Reshaping a minibinder for a HEPN AbiU2-like protein

The target is a HEPN AbiU2-like domain-containing protein from Gammaproteobacteria.

Target sequence: MAKHMLSGSNQKRYFARFYLEAIENMEHDESVINRKALLAAHRESCLFHLVGAYRCFIWEVANTYDEPYDGSTSLGEFLQQASDRGKSISELQRVYQLESNQGSWLNDMIRVWQQINQVNPQANSTPKEAVNLNAIEVRVMTDIDEFAQLHDWYNNLSNMIDEIRQLLSEW

Starting binder: RRRRRDDDDDLYFFLRALYFFFYEVYYFIRNVIDDDDGDNDDEVASFLPYARRMFARFIEAFFRSS

Co-folded model of the target and the binder:
């Protein structure tokens, strides 16, 4: 029973690239009146799609091994379950070690995204509370002000995906 | 036209961002409709809060702090 992501990791990387380029074009244009708010929105959208591309790529590799990954469990739990079934997914074990490494680009990217998602555990709560939490999110993303950081995450993610895809194609 | 450039740039970047955001929403909805398994709760659970936050940001930006 194969589980399919709604779109491929390449499509999500394309969405992330769009926002990255928009940030680059807008970041130094002092004529943009709502620049800070628009930049914060673009940064969150870029990050959302980078994380989505990463998760979709995990699913892609799992499918190559005929081990369905439904996204409901952590990567560590999934790898343990696959190992219990006799499958060693070495490429994802490498990815998991990187994600778990507290100094890595991947650990940082996931942590920043988790901080944004922890704004309201009841995401369906009233608009008043959502508006206040959105203002906090905007300040956090603006203070990060890291086109270079997002660009670095995009490049590292792209390189990791391309490297692993090449390894898988050799088989 | 030059003395109105700041308003034109603000409108340009706002409308471009809004257009692309709705393109993302359209793309997501189309993929949900095309999903044969019908069990995509994890991706829906991720996209809906993100989309709600982005919609709120566009509403706030459109009305400009008022």
């Amino acid at each position: 029973m194969a589980k399919h992501m709604l779109s491929g990791s390449n499509q999500k990387r394309y969405f992330a690239r769009f926002y990255l380029e928009a940030i680059e074009n807008m970041e130094h244009d002092e004529s943009v009146i709502n620049r800070k708010a628009l930049l914060a929105a673009h940064r969150e959208s870029c990050l959302f799609h980078l994380v989505g591309a990463y998760r979709c790529f995990i699913w892609e590799v799992a499918n190559t091994y005929d081990e369905p990954y439904d996204g409901s469990t952590s990567l560590g739990e999934f790898l343990q379950q696959a190992s219990d079934r006799g499958k060693s997914i070495s490429e994802l074990q490498r990815v998991y070690q990187l994600e778990s490494n507290q100094g890595s680009w991947l650990n940082d990217m996931i942590r920043v995204w988790q901080q944004i998602n922890q704004v309201n555990p009841q995401a369906n709560s009233t608009p008043k509370e959502a508006v206040n939490l959105n203002a906090i999110e905007v300040r956090v993303m603006t203070d990060i002000d890291e086109f270079a950081q997002l660009h670095d995450w995009y490049n590292n993610l792209s390189n990791m995906i391309d490297e692993i895809r090449q390894l898988l194609s050799e088989w | 036209r030059r003395r109105r450039r700041d308003d034109d740039d603000d409108l340009y970047f706002f409308l471009r961002a809004l257009y692309f955001f709705f393109y993302e929403v359209y793309y997501f909805i189309r993929n949900v409709i095309d999903d044969d398994d019908g069990d995509n709760d994890d991706e829906v659970a991720s996209f809906l809060p993100y989309a709600r936050r982005m919609f709120a940001r566009f509403i706030e930006a459109f009305f400009r702090s008022s």

All structures and outcomes here are computed predictions, not measurements, and real binding may differ.

The first variant puts serine in place of the binder's Glu24, which hydrogen-bonds from helix 1 to target Tyr19 and His49, and lysine in place of Arg52, which grazes target Ala123. Is predicted binding lower or higher? Much lower, so the starting design remains the incumbent, the best so far. No reliable pose emerges; serine may be too short to reach glutamate's partners.

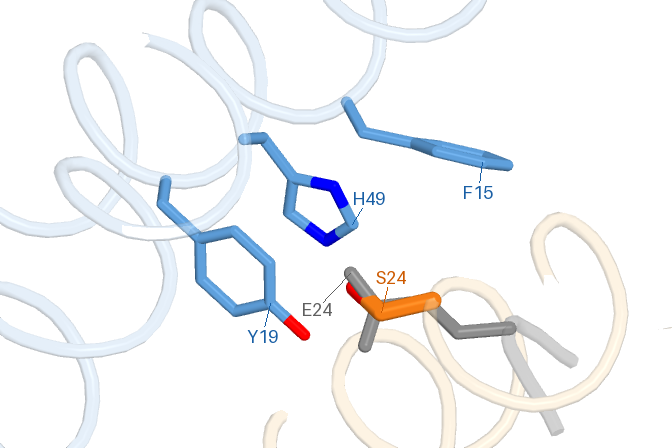
Serine (orange) in place of Glu24 (gray), overlaid on the earlier pose, with target Phe15, Tyr19 and His49 (blue). Each close-up shows one of several predicted models, with close polar atoms joined by dashes; the text counts only contacts that most of the models share.

Next comes phenylalanine in place of Glu24 and of Arg64, which brushes target Asn34, plus methionine in place of Phe13, which rests on target Met26 and Val32. What word describes the predicted effect? Decline, and a steep one. The binder's placement becomes uncertain. Phenylalanine cannot reproduce glutamate's hydrogen bonds, though the other replacements may contribute.

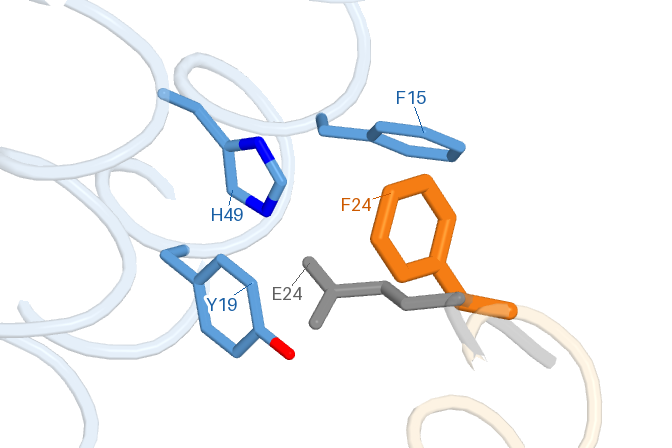
Phenylalanine in place of Glu24, overlaid on the earlier pose near target Tyr19 and His49.

On helix 2, the binder's Tyr50 hydrogen-bonds to target Ser45 and leans on target Phe48. Methionine takes its place, with glycine in place of Asp10, which touches target Ile33, and methionine in place of Ala56, which has no steady partner. Should we expect a downgrade? Yes, a large one, with no trustworthy pose. Losing tyrosine's ring and hydroxyl may matter, and glycine could loosen helix 1.

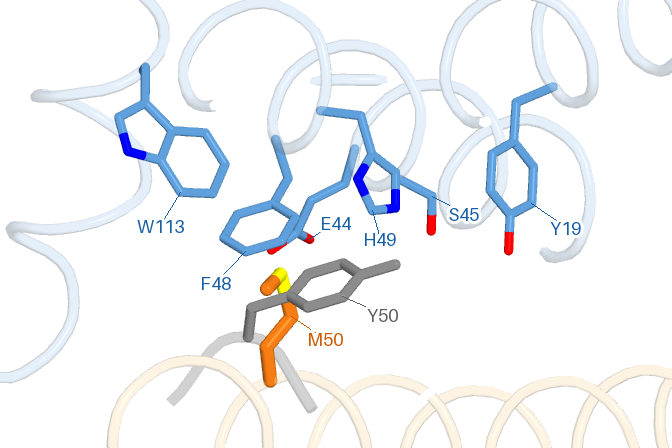
Methionine in place of Tyr50, overlaid on the earlier pose near target Ser45 and Phe48.

Take valine in place of the same Tyr50, and glycine in place of Asp35, a loop residue without lasting target contact. Keep or toss? Toss; predicted binding worsens sharply. The complex is unresolved, perhaps because short, branched valine neither spans tyrosine's space nor favors a helix.

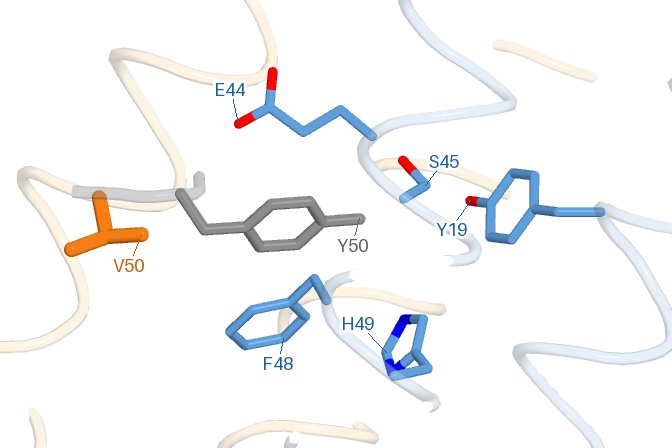
Valine in place of Tyr50, overlaid on the earlier pose near target Ser45 and Phe48.

Helix 2 now receives glutamate in place of Ser46, which skims target Phe48 and Arg55, and tyrosine in place of Phe47, which sits against that Phe48. True or false: affinity should rise? True, predicted affinity goes up, and both replacements enter the incumbent. Glu46 forms a salt bridge with target Arg55, while Tyr47 keeps the aromatic contact. The charge pair is a plausible cause, though it is not tested alone.

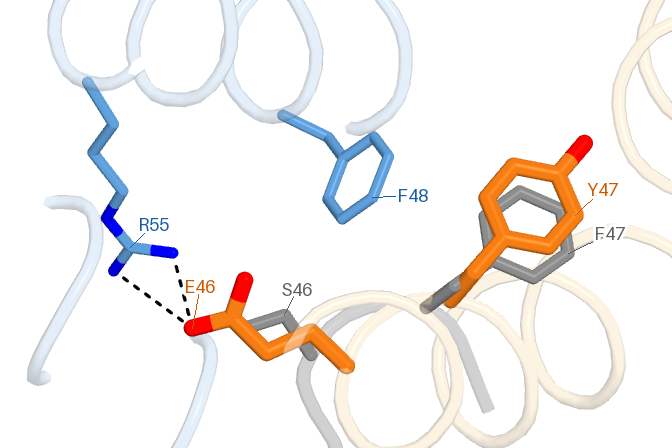
Glutamate in place of Ser46 and tyrosine in place of Phe47, with target Phe48 and Arg55.

The binder's Phe20 nestles among target Tyr14, Phe15, Phe18 and Tyr19, and its Met54 lies on target Ala41 and Glu44. Is computed binding lower or higher with methionine in place of Phe20 and glutamine in place of Met54? Neither; it is essentially the same, and the incumbent stays. Met20 retains only target Phe18 and Tyr19, while Gln54 hydrogen-bonds to the target's Ser45 and Ala41 backbone. A loss and a gain may cancel.

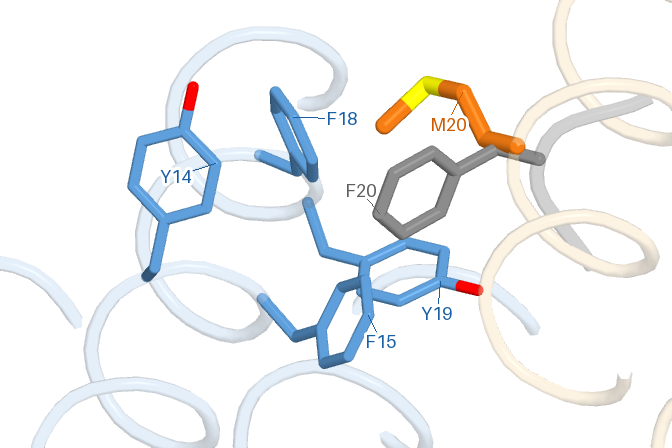
Methionine in place of Phe20, with target Tyr14, Phe15, Phe18 and Tyr19.

Consider glycine in place of Ala17, which lightly touches target Leu38 and His42, and tyrosine in place of Arg57, which contacts target Ala41 and salt-bridges to target Glu44. What is the modelled consequence? Improvement, and both carry forward. Gly17 makes little contact, but Tyr57 covers target Ala40, Ala41 and Glu44 and hydrogen-bonds to that glutamate. The small alanines probably leave room for a broad ring.

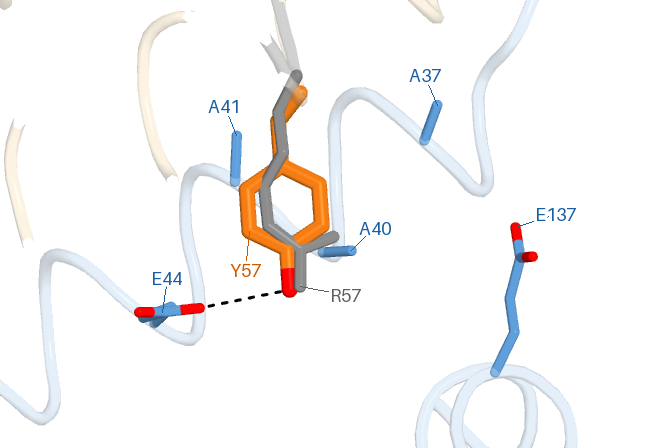
Tyrosine in place of Arg57, with target Ala40, Ala41 and Glu44.

Another variant has tryptophan in place of Phe20, facing the target's aromatic cluster, and tyrosine in place of Arg53, which salt-bridges to target Glu44 and hydrogen-bonds to target Asn117. Is this a predicted downgrade? Yes, a severe one, without a dependable pose. Tryptophan may crowd the cluster, and tyrosine lacks arginine's charge.

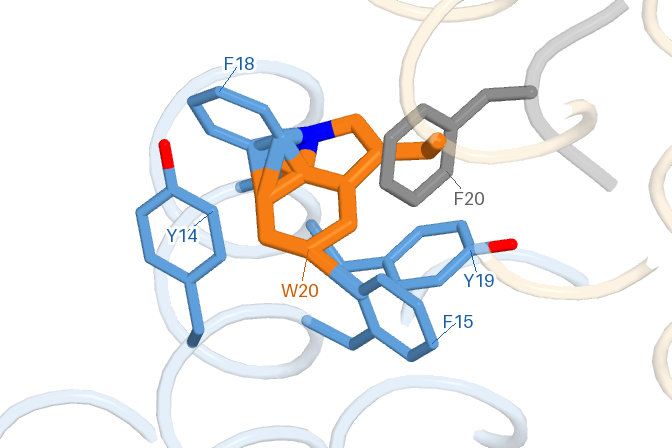
Tryptophan in place of Phe20, with target Tyr14, Phe15, Phe18 and Tyr19.

Suppose lysine stands in place of Glu43, which pairs with the target's Lys12 and Leu6 backbone, and arginine in place of Tyr50, now against target Ser45, Phe48 and His49. Keep or toss? Toss; computed binding is far worse, and the placement is unclear. Lys43 would likely repel target Lys12, while arginine gives up the aromatic ring.

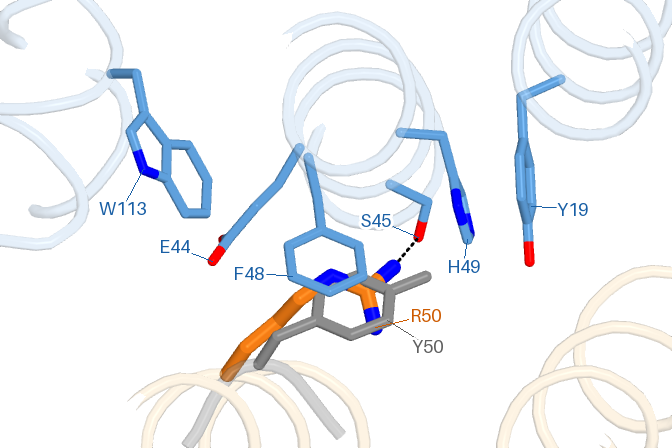
Arginine in place of Tyr50, with target Ser45, Phe48 and His49.

Now try arginine in place of Glu24, still bonded to target Tyr19 and His49, and valine in place of Ala61, whose backbone hydrogen-bonds to target Asn34. True or false: this boosts expected affinity? False; the prediction falls steeply and gives no firm pose. Arginine reverses the charge and donates hydrogen bonds where glutamate accepts them, which may suit this spot poorly.

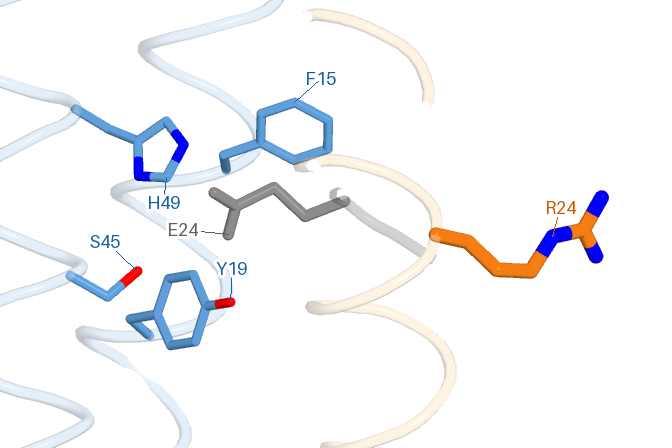
Arginine in place of Glu24, overlaid on the earlier pose near target Tyr19 and His49.

The binder's Tyr23 rests on target Phe15, and its Ser65 on target Ile33. Is modelled binding lower or higher with alanine in place of Tyr23 and aspartate in place of Ser65? Lower, so neither is kept. Ala23 has no steady contact and Asp65 only grazes target Asn34, although binder Arg64 picks up target Ile33. The lost ring packing is a likely cost.

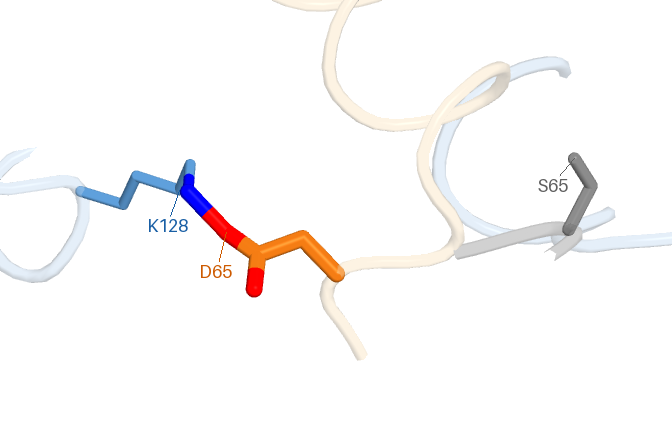
Aspartate in place of Ser65, with target Lys128 and the old binder overlaid on the new pose.

Here we have isoleucine in place of Phe20 at the aromatic cluster, phenylalanine in place of Tyr50 at target Ser45, and serine in place of Glu60, which touches target Ala37. Which word fits the predicted result? Decline, by a wide margin. With no credible pose, the missing ring at position 20 and hydroxyl at position 50 are only suspects.

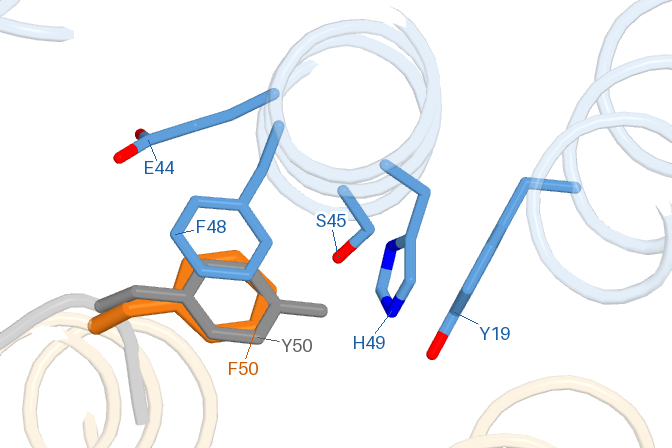
Phenylalanine in place of Tyr50, with target Ser45, Phe48 and His49.

The binder's Phe14 contacts target Leu38, its Asp37 brushes target Met1, and its Tyr47 meets target Phe48. With lysine, isoleucine and methionine in their respective places, is a downgrade predicted? No, essentially a lateral move, and the incumbent stands. The pose shifts: Lys14 keeps target Leu38 and hydrogen-bonds to the target's Ile33 backbone, Ile37 reaches target Met5, and Met47 still meets target Phe48. Long, flexible side chains can apparently cover for these rings.

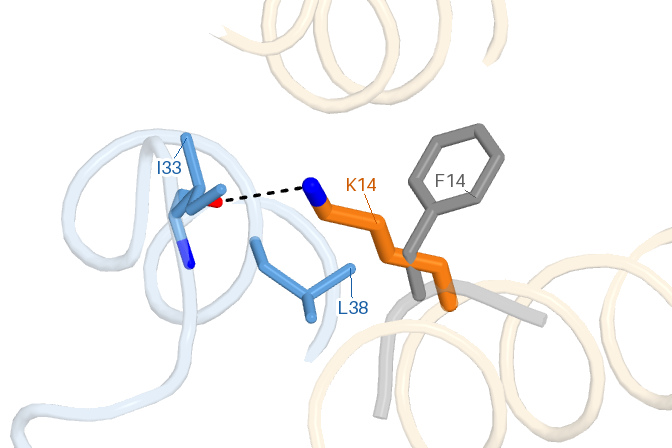
Lysine in place of Phe14, with target Ile33 and Leu38.

Put serine in place of Asp10, beside target Ile33, and valine in place of Glu24, the partner of target Tyr19 and His49. Keep or toss? Toss; expected binding worsens greatly, and no clear arrangement appears. Valine's side chain cannot hydrogen-bond, again suggesting that glutamate's polar tip matters.

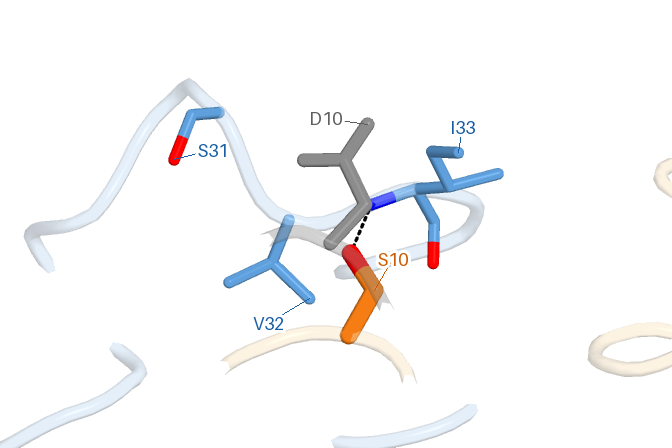
Serine in place of Asp10, with target Ser31, Val32 and Ile33.

This variant places glutamate at Arg4, which lacks a steady partner, asparagine at Asp6, which skims target Ser31, and alanine at Tyr47, against target Phe48. True or false: computed affinity rises? False; it drops heavily, leaving the pose in doubt. Alanine is probably too small to cover target Phe48 as phenylalanine, tyrosine and methionine do, though the other replacements could share the blame.

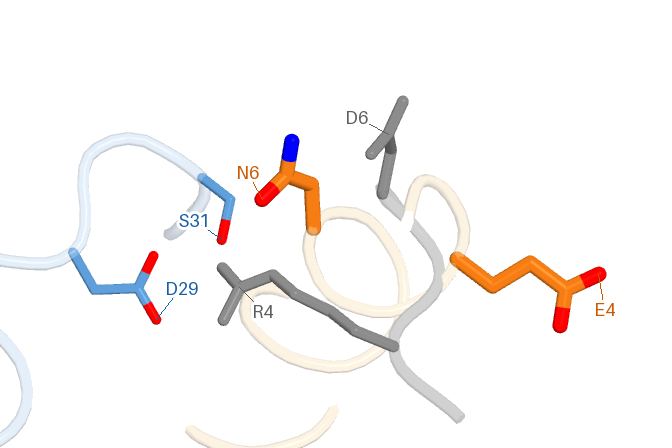
Asparagine in place of Asp6 and glutamate in place of Arg4, overlaid on the earlier pose near target Asp29 and Ser31.

The binder's Asp35 now touches target Leu6, its Met54 target Ala41 and Ser45, and its Phe58 target Leu38. Is predicted binding lower or higher with arginine, glutamine and tyrosine in their respective places? Higher, and all three join the incumbent. Arg35 spans target His4 and Leu6, Gln54 hydrogen-bonds to the target's Ser45 and Ala41 backbone, and Tyr58 covers target Leu38 and Ala41. Wider packing and added polar bonds may both help, but no single replacement can claim the gain.

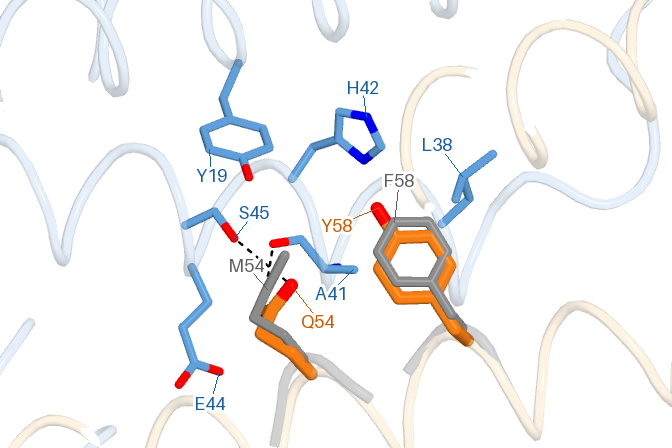
Glutamine in place of Met54 and tyrosine in place of Phe58, with target Leu38, Ala41 and Ser45.

Combine serine in place of Asp10, now just brushing target Ser31 through Ile33, isoleucine in place of Phe20 at the aromatic cluster, and phenylalanine in place of Tyr50, bonded to target Ser45. Should this count as a downgrade? Yes, a large one is predicted. Ser10 gains hydrogen bonds to the target backbone, but Ile20 loses target Tyr14 and Phe15, and Phe50 reaches target Trp113 while dropping the Ser45 bond. Met20 loses the same packing in a variant that holds level, which tentatively points to the hydroxyl or to isoleucine's branching.

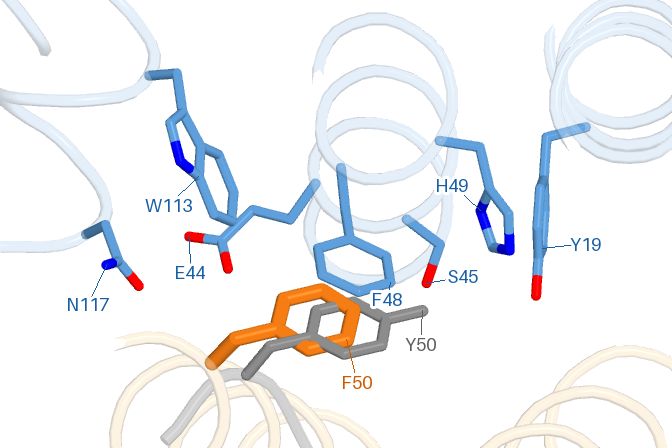
Phenylalanine in place of Tyr50, with target Glu44, Ser45, Phe48 and Trp113.

The best design, predicted to bind far better than the start, carries Gly17, Arg35, Glu46, Tyr47, Gln54, Tyr57 and Tyr58.

Its sequence: RRRRRDDDDDLYFFLRGLYFFFYEVYYFIRNVIDRDDGDNDDEVAEYLPYARRQFAYYIEAFFRSS

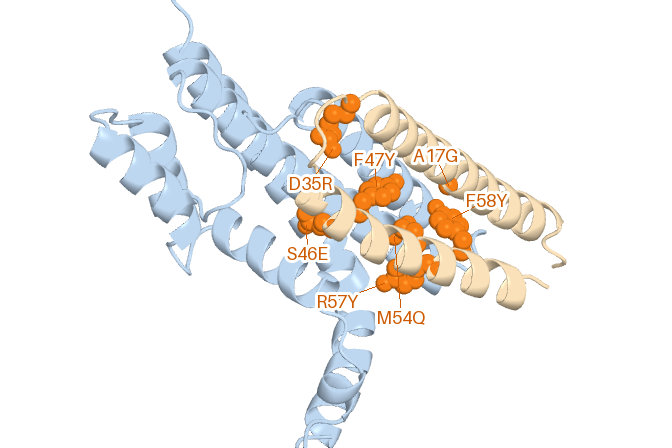
The final complex, with the target pale blue, the binder pale orange and the changed side chains as orange spheres.

What does this target want? On binder helix 1, the predictions favor glutamate at position 24 for target Tyr19 and His49, and aromatic rings at 20 and 23 for the cluster around target Phe15. On helix 2, they favor tyrosine at 50, offering a hydroxyl to target Ser45 and a ring to target Phe48, with a sizable side chain at 47. Binder Glu43, Glu46 and Arg53 complement the charges of target Lys12, Arg55 and Glu44, while binder Gln54, Tyr57 and Tyr58 combine packing and hydrogen bonding around target Ala41.

Because the replacements come in groups, the warnings are inferences: the predictions disfavor giving up the binder's Glu24 or Tyr50, putting tryptophan or isoleucine at 20, shrinking 23 or 47 to alanine, and breaking the charge pairs at 43 and 53.